A phenylalanine sits on a helix of Campylobacter phytanoyl-CoA dioxygenase, with a run of acidic residues nearby. It is part of the site addressed here by a 64-residue minibinder with two helices.

Target sequence: MRKIRELLAKSLFRLASTDYQTQYIDNSTIYEYVVPEDLIEEVANFCREAQLDCFKNNFSERELEFANILRNKILNLPNGDIYGTNIWAELKIDAEKFLNILGYQIKDFDYSTIDNIDRNELGK

Starting binder: GIDESKLTKPEARKVAAKIEMGKLAAEMDALARAIAATSSPDEKRLYQFLYNLALSRYERFARI

Predicted structure:
């Protein structure tokens, strides 16, 4: 199922994109905001799901290896707010690398909406 | 960066949390319908994962 690849790629985009984070973290509103911890949590969760027997055939061995490495890096992050730190900058670089490995680029994504997903379309 | 947006007043954070909870509830409702409508076990598993993620976030925002 290619949907899992798309969802992982969207989560990686949100973690990699400075423009996305400027709009939804730095210039957030009560209607549209992102908690930085949710971005790393989301990536780690999709990286774990990619390893499942039902989903792993959607990924190459290289992609699964990178997913495991990135998830482990996220699970070993220090406690506290890391947004805007060198640690966060390294995560953004790793997220962009993995996004590119999956065959996407940051420019492929429209960040005019917070989730890049029409929530009314999820049932289709 | 813009650190004041991260240091919003507690009341503004509670309003933002309630708005997000409404969005998450709508997402969960759409996912429940998708689970009921799909015959693909892999699609059901994916939608169940997305539902559980939305529910976990909903519960976290409910505590703010």
């Amino acid at each position: 199922m290619r949907k899992i690849r798309e969802l992982l790629a969207k989560s990686l985009f949100r973690l990699a994109s400075t423009d996305y984070q400027t709009q939804y973290i730095d210039n957030s509103t009560i209607y549209e905001y992102v908690v930085p911890e949710d971005l790393i949590e989301e990536v780690a969760n999709f990286c774990r799901e990619a390893q499942l027997d039902c989903f792993k055939n959607n990924f190459s061995e290289r992609e699964l290896e990178f997913a495991n490495i990135l998830r482990n890096k996220i699970l070993n992050l220090p406690n506290g707010d890391i947004y805007g730190t060198n640690i966060w900058a390294e995560l953004k670089i790793d997220a962009e690398k993995f996004l590119n490995i999956l065959g996407y680029q940051i420019k492929d994504f429209d960040y005019s909406t917070i989730d890049n997903i029409d929530r009314n379309e999820l049932g289709k | 960066g813009i650190d004041e947006s991260k240091l919003t007043k507690p009341e503004a954070r509670k309003v933002a949390a309630k708005i997000e909870m409404g969005k998450l509830a709508a997402e969960m409702d759409a996912l429940a319908r998708a689970i009921a409508a799909t015959s693909s076990p892999d699609e059901k598993r994916l939608y169940q994962f997305l539902y559980n993620l939305a529910l976990s976030r909903y519960e976290r925002f409910a505590r703010i």

All structures and outcomes come from comparing computer-predicted complexes, and none is measured. Each substitution is in the binder, and each mutant is compared with the parent, the best design so far.

Consider Ala34→Leu. Does it raise, lower or preserve binding?

Result: It raises predicted binding and is carried forward. Ala34, on the first helix, has no steady target contact, whereas leucine reaches the target's Leu122. The longer side chain probably helps by burying nonpolar surface.

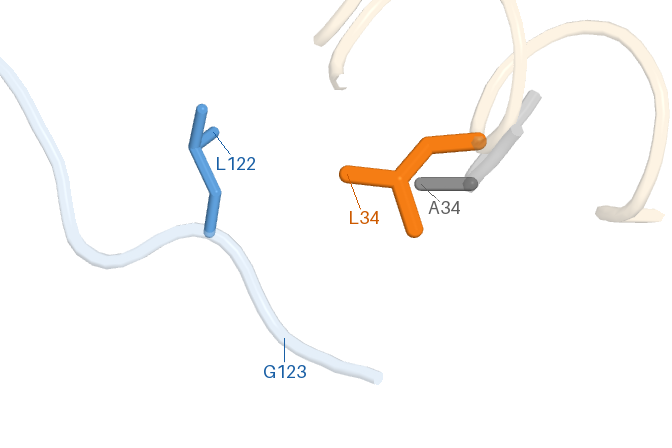
Ala34→Leu near target Leu122 and Gly123, with the old side chain gray, the new one orange and target residues blue. Here and below, any dashes link polar atoms that lie close in one sampled model; the description keeps to bonds found in a majority of the models.

Suppose we introduce Leu46→Asp. What happens to binding?

Result: Predicted binding falls sharply, and the parent stays. Leu46, on the second helix, nestles against target Lys3, Leu7 and Phe55. The mutant cannot be placed reliably, plausibly because burying a charge in this largely greasy patch is costly.

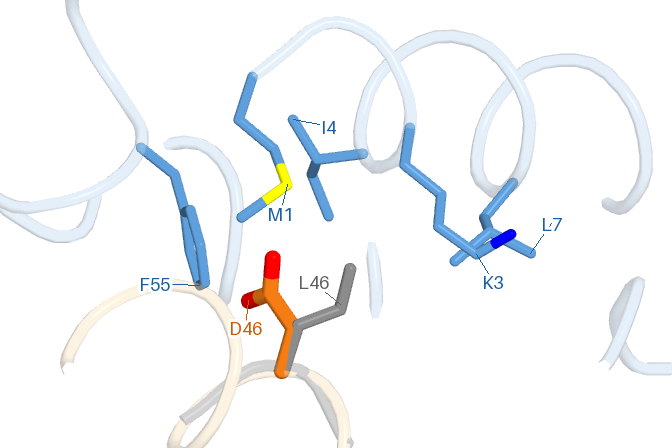
Leu46→Asp overlaid on the parent's pose, near target Lys3, Leu7 and Phe55.

Should Glu27→Leu count as a gain-of-binding substitution?

Result: No, it is predicted to be neutral and is not kept. On the first helix, Glu27 forms a salt bridge with target Arg119 and a hydrogen bond to Asn120. Leucine instead rests against Arg119, perhaps making up in packing what it loses in polar bonds.

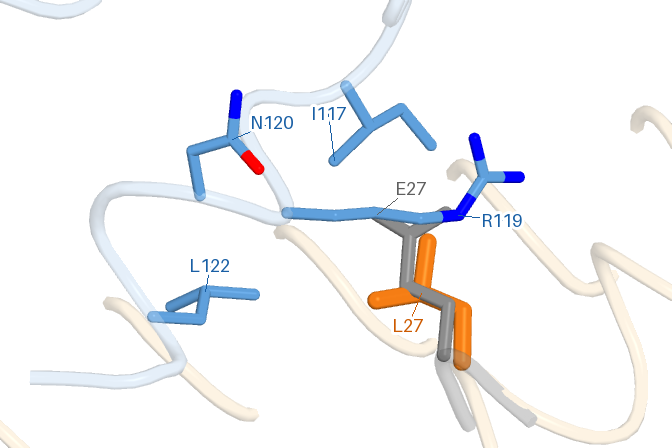
Glu27→Leu beside target Arg119 and Asn120.

If we introduce Glu27→Ile, does binding go down?

Result: No, modelled binding holds steady, and Glu27 remains. The branched isoleucine trades the same polar bonds for contact with target Ile117. Those bonds may be worth little where water competes for them.

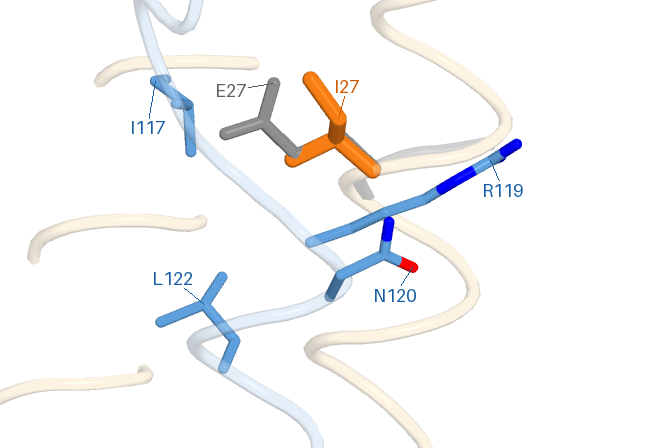
Glu27→Ile beside target Ile117, Arg119 and Asn120.

Does binding survive Arg57→Tyr intact?

Result: No, it is predicted to weaken, so arginine stays. From the second helix, Arg57 forms salt bridges with target Asp38 and Glu42, despite the like charge of target Arg119 nearby. Tyrosine still touches Asp38 but cannot pair charges. That loss seems to outweigh a new hydrogen bond from binder Tyr47 to the backbone of target Leu122.

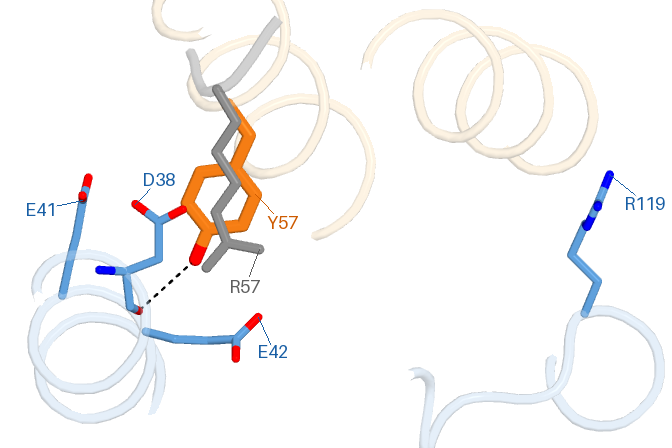
Arg57→Tyr among target Asp38, Glu41, Glu42 and Arg119.

What is the expected outcome of Glu27→Met relative to the parent?

Result: Likely comparable, so the parent is unchanged. Methionine gives up the bonds to target Arg119 and Asn120 and only grazes Arg119 and Leu122. With so little offered in return, the tie suggests that Glu27 contributes little overall.

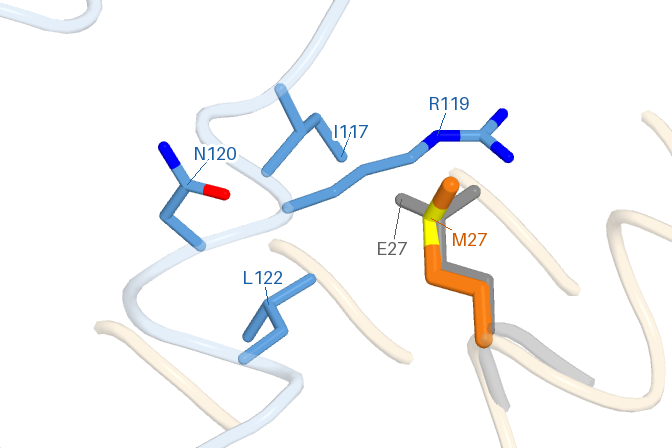
Glu27→Met near target Arg119, Asn120 and Leu122.

Consider Phe49→Tyr. Does binding rise, fall or hold?

Result: It falls steeply in the prediction, and the mutant is set aside. Phe49, on the second helix, lies against target Asn45, Phe46 and Glu49. With tyrosine, no dependable arrangement emerges. Its extra hydroxyl may be hard to fit or costly to strip of water.

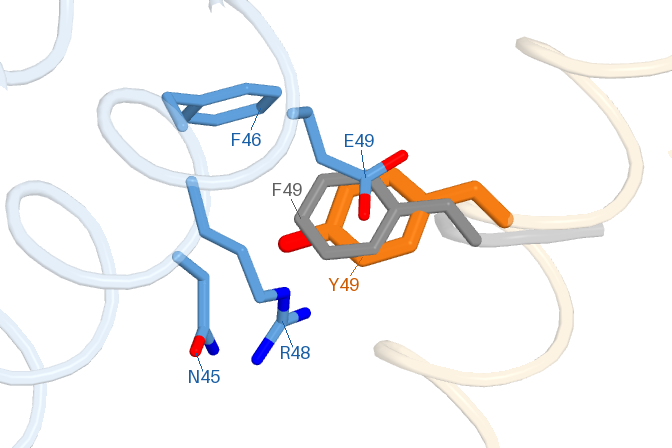
Phe49→Tyr beside target Asn45, Phe46 and Glu49.

What happens to binding with Phe49→Glu + Leu50→Asn?

Result: Computed binding decreases greatly, and neither is kept. In the parent, Phe49 and Leu50 both meet target Phe46, with Leu50 also touching Leu7 and Asn120. The polar pair leaves the binder's placement uncertain, probably by removing a hydrophobic anchor, though their separate effects are unknown.

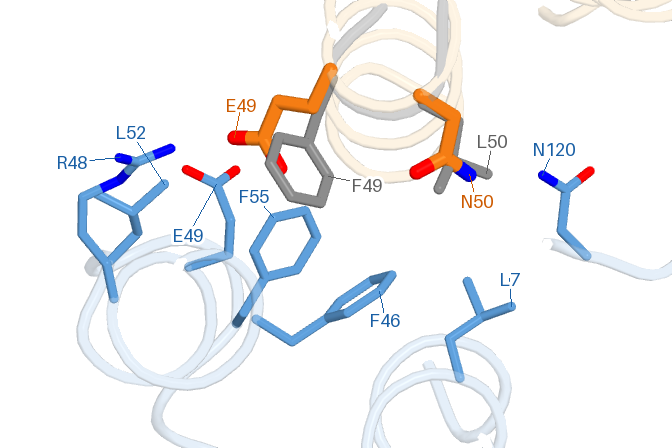
Phe49→Glu + Leu50→Asn overlaid on the parent's pose, near target Leu7, Phe46 and Glu49.

Is Arg13→Glu + Lys23→Ile a gain-of-binding mutant?

Result: Yes, it gains predicted binding and becomes the parent. Both positions lie on the first helix. Arg13 has no steady partner, while glutamate meets target Tyr33. Isoleucine exchanges Lys23's hydrogen bond to the target's Tyr31 backbone for packing against Arg119 and Leu122.

Elsewhere, binder Ile2 and Glu4 engage target Ile30, while Arg57 loses its salt bridge to target Glu42 and Phe61 leaves target Val35. The interface appears to resettle, and neither substitution can take sole credit.

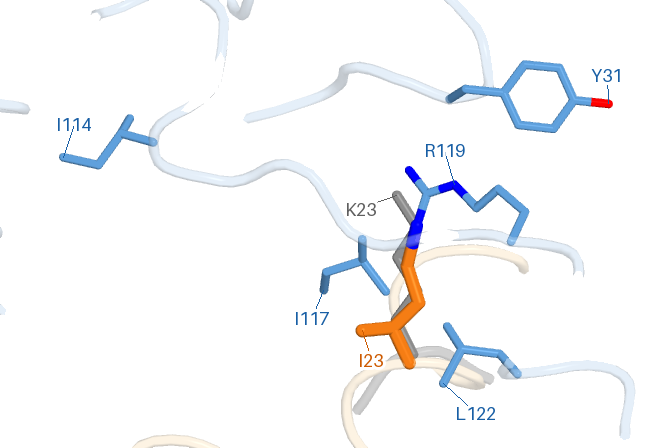
Lys23→Ile near target Tyr31, Arg119 and Leu122.

So with Val15→Ile, does binding go down?

Result: No, it is predicted to hold, and valine stays. Both side chains reach target Ile30 from the first helix, so the extra carbon apparently adds little.

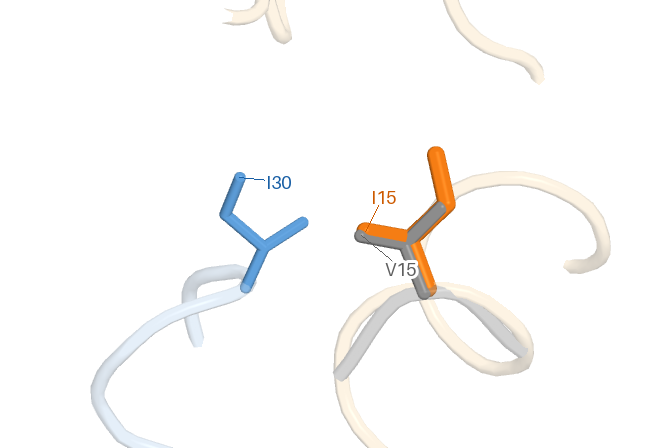
Val15→Ile beside target Ile30.

Does binding come through Glu13→Val intact?

Result: No, modelled binding weakens, and glutamate stays. Glu13 lies against target Tyr33, which the shorter valine only brushes. Binder Glu4 also loses its packing and backbone hydrogen bond with target Ile30. New contacts from binder Leu7 to target Ser28, Thr29 and Ile30 apparently fail to compensate.

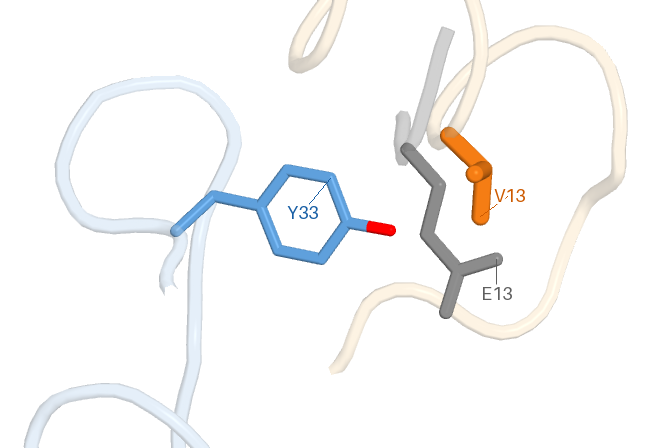
Glu13→Val beside target Tyr33.

How is Glu20→Gln expected to compare with the parent?

Result: Predicted binding improves, and the substitution is carried forward. Glu20, on the first helix, forms a salt bridge with target Arg119, whereas glutamine merely skims Tyr31 and Tyr33. These contacts do not explain the gain, although shedding a negative charge might suit an acidic site.

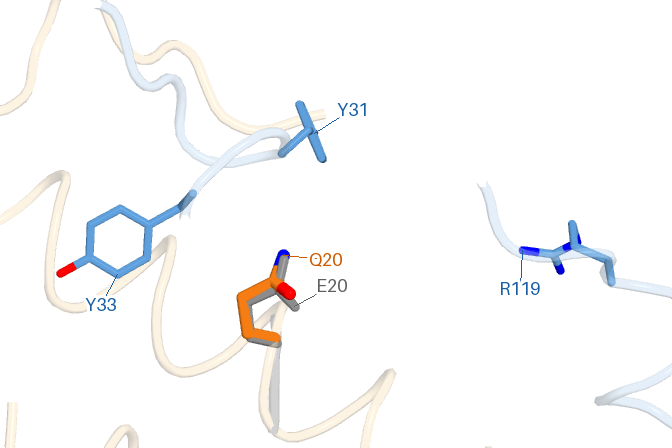
Glu20→Gln near target Tyr31, Tyr33 and Arg119.

Take Asp42→Glu. Does it raise, lower or preserve binding?

Result: It preserves predicted binding and is not adopted. Early in the second helix, either acid makes only glancing contact with target Met1, Cys54 and Phe55, suggesting a position on the rim of the interface.

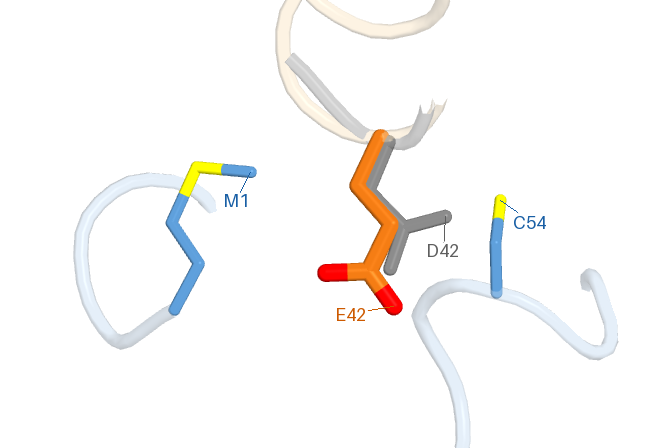
Asp42→Glu near target Met1 and Cys54.

Suppose we make Ile23→Thr. What happens to binding?

Result: Computed binding stays put, as does the parent. In this parent, Ile23 no longer has a steady target contact, so there may be little to lose. The smaller, polar threonine just reaches target Arg119, and binder Leu31 picks up target Ile117.

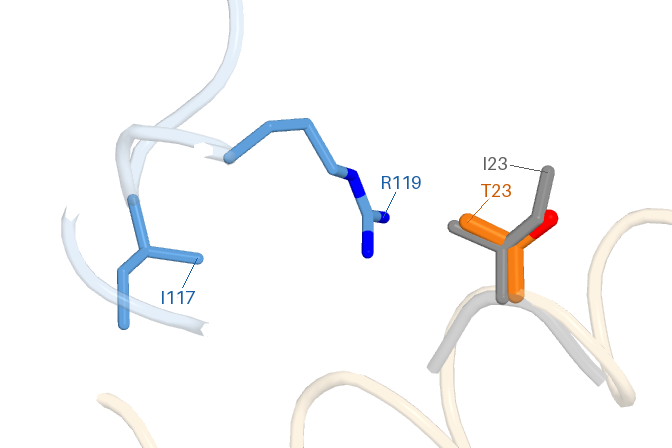
Ile23→Thr near target Ile117 and Arg119.

Should Ala26→Thr + Asp42→Ile be considered a gain of binding?

Result: No, the prediction is neutral, and neither is kept. Position 26, on the first helix, has no steady partner either way. Ile42 settles against target Phe55, which aspartate only grazes, but the added hydrophobic contact brings the pair no clear benefit.

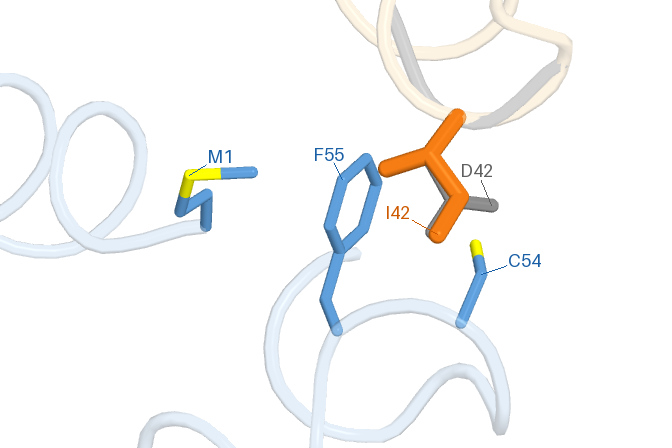
Asp42→Ile near target Met1, Cys54 and Phe55.

If we introduce Phe49→Tyr into the current parent, does binding go down?

Result: Yes, predicted binding drops sharply, and phenylalanine stays. Here tyrosine keeps the same target neighbors, Asn45, Phe46 and Glu49, so contacts alone do not explain the loss. A poorly accommodated hydroxyl would fit the result in both parents.

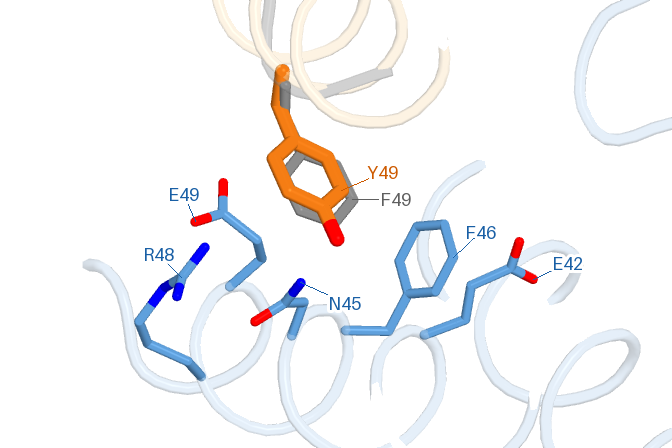
Phe49→Tyr among target Glu42, Asn45, Phe46 and Glu49.

The best design carries Arg13→Glu + Glu20→Gln + Lys23→Ile + Ala34→Leu. It is predicted to bind far better than the start, with a confidently modelled interface.

Final binder: GIDESKLTKPEAEKVAAKIQMGILAAEMDALARLIAATSSPDEKRLYQFLYNLALSRYERFARI

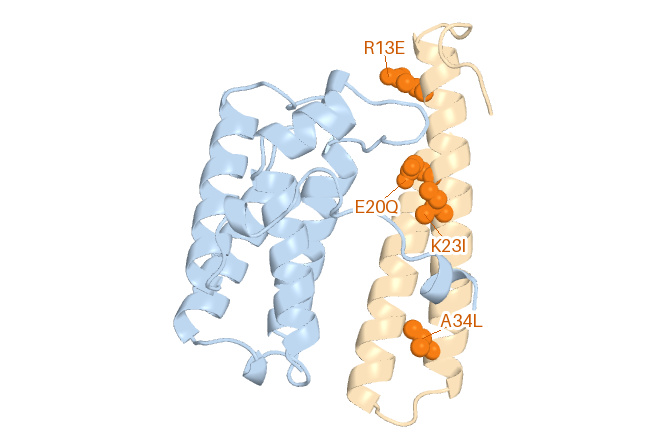
The final complex, with the target pale blue, the binder pale orange and side chains that differ from the start as orange spheres.

The predictions favor a hydrophobic center on the binder's second helix: Leu46, Phe49 and probably Leu50, covering target Leu7, Phe46 and Phe55. Farther along, they favor a positive Arg57 facing target Asp38, with binder Arg60 adding salt bridges to Asp38 and Glu41.

On the first helix, nonpolar Val15, Ala16 and Ile19 meet the target loop holding Ile30, Tyr31 and Tyr33. The models prefer glutamate to valine at binder position 13, glutamine to glutamate at 20, and leucine to alanine at 34, although Leu34's contact does not persist in the final complex. Positions 23, 27 and 42 tolerate varied side chains. The changes to avoid are those that bring charge or polarity into the hydrophobic center, even a single hydroxyl on Phe49, or take away Arg57's charge.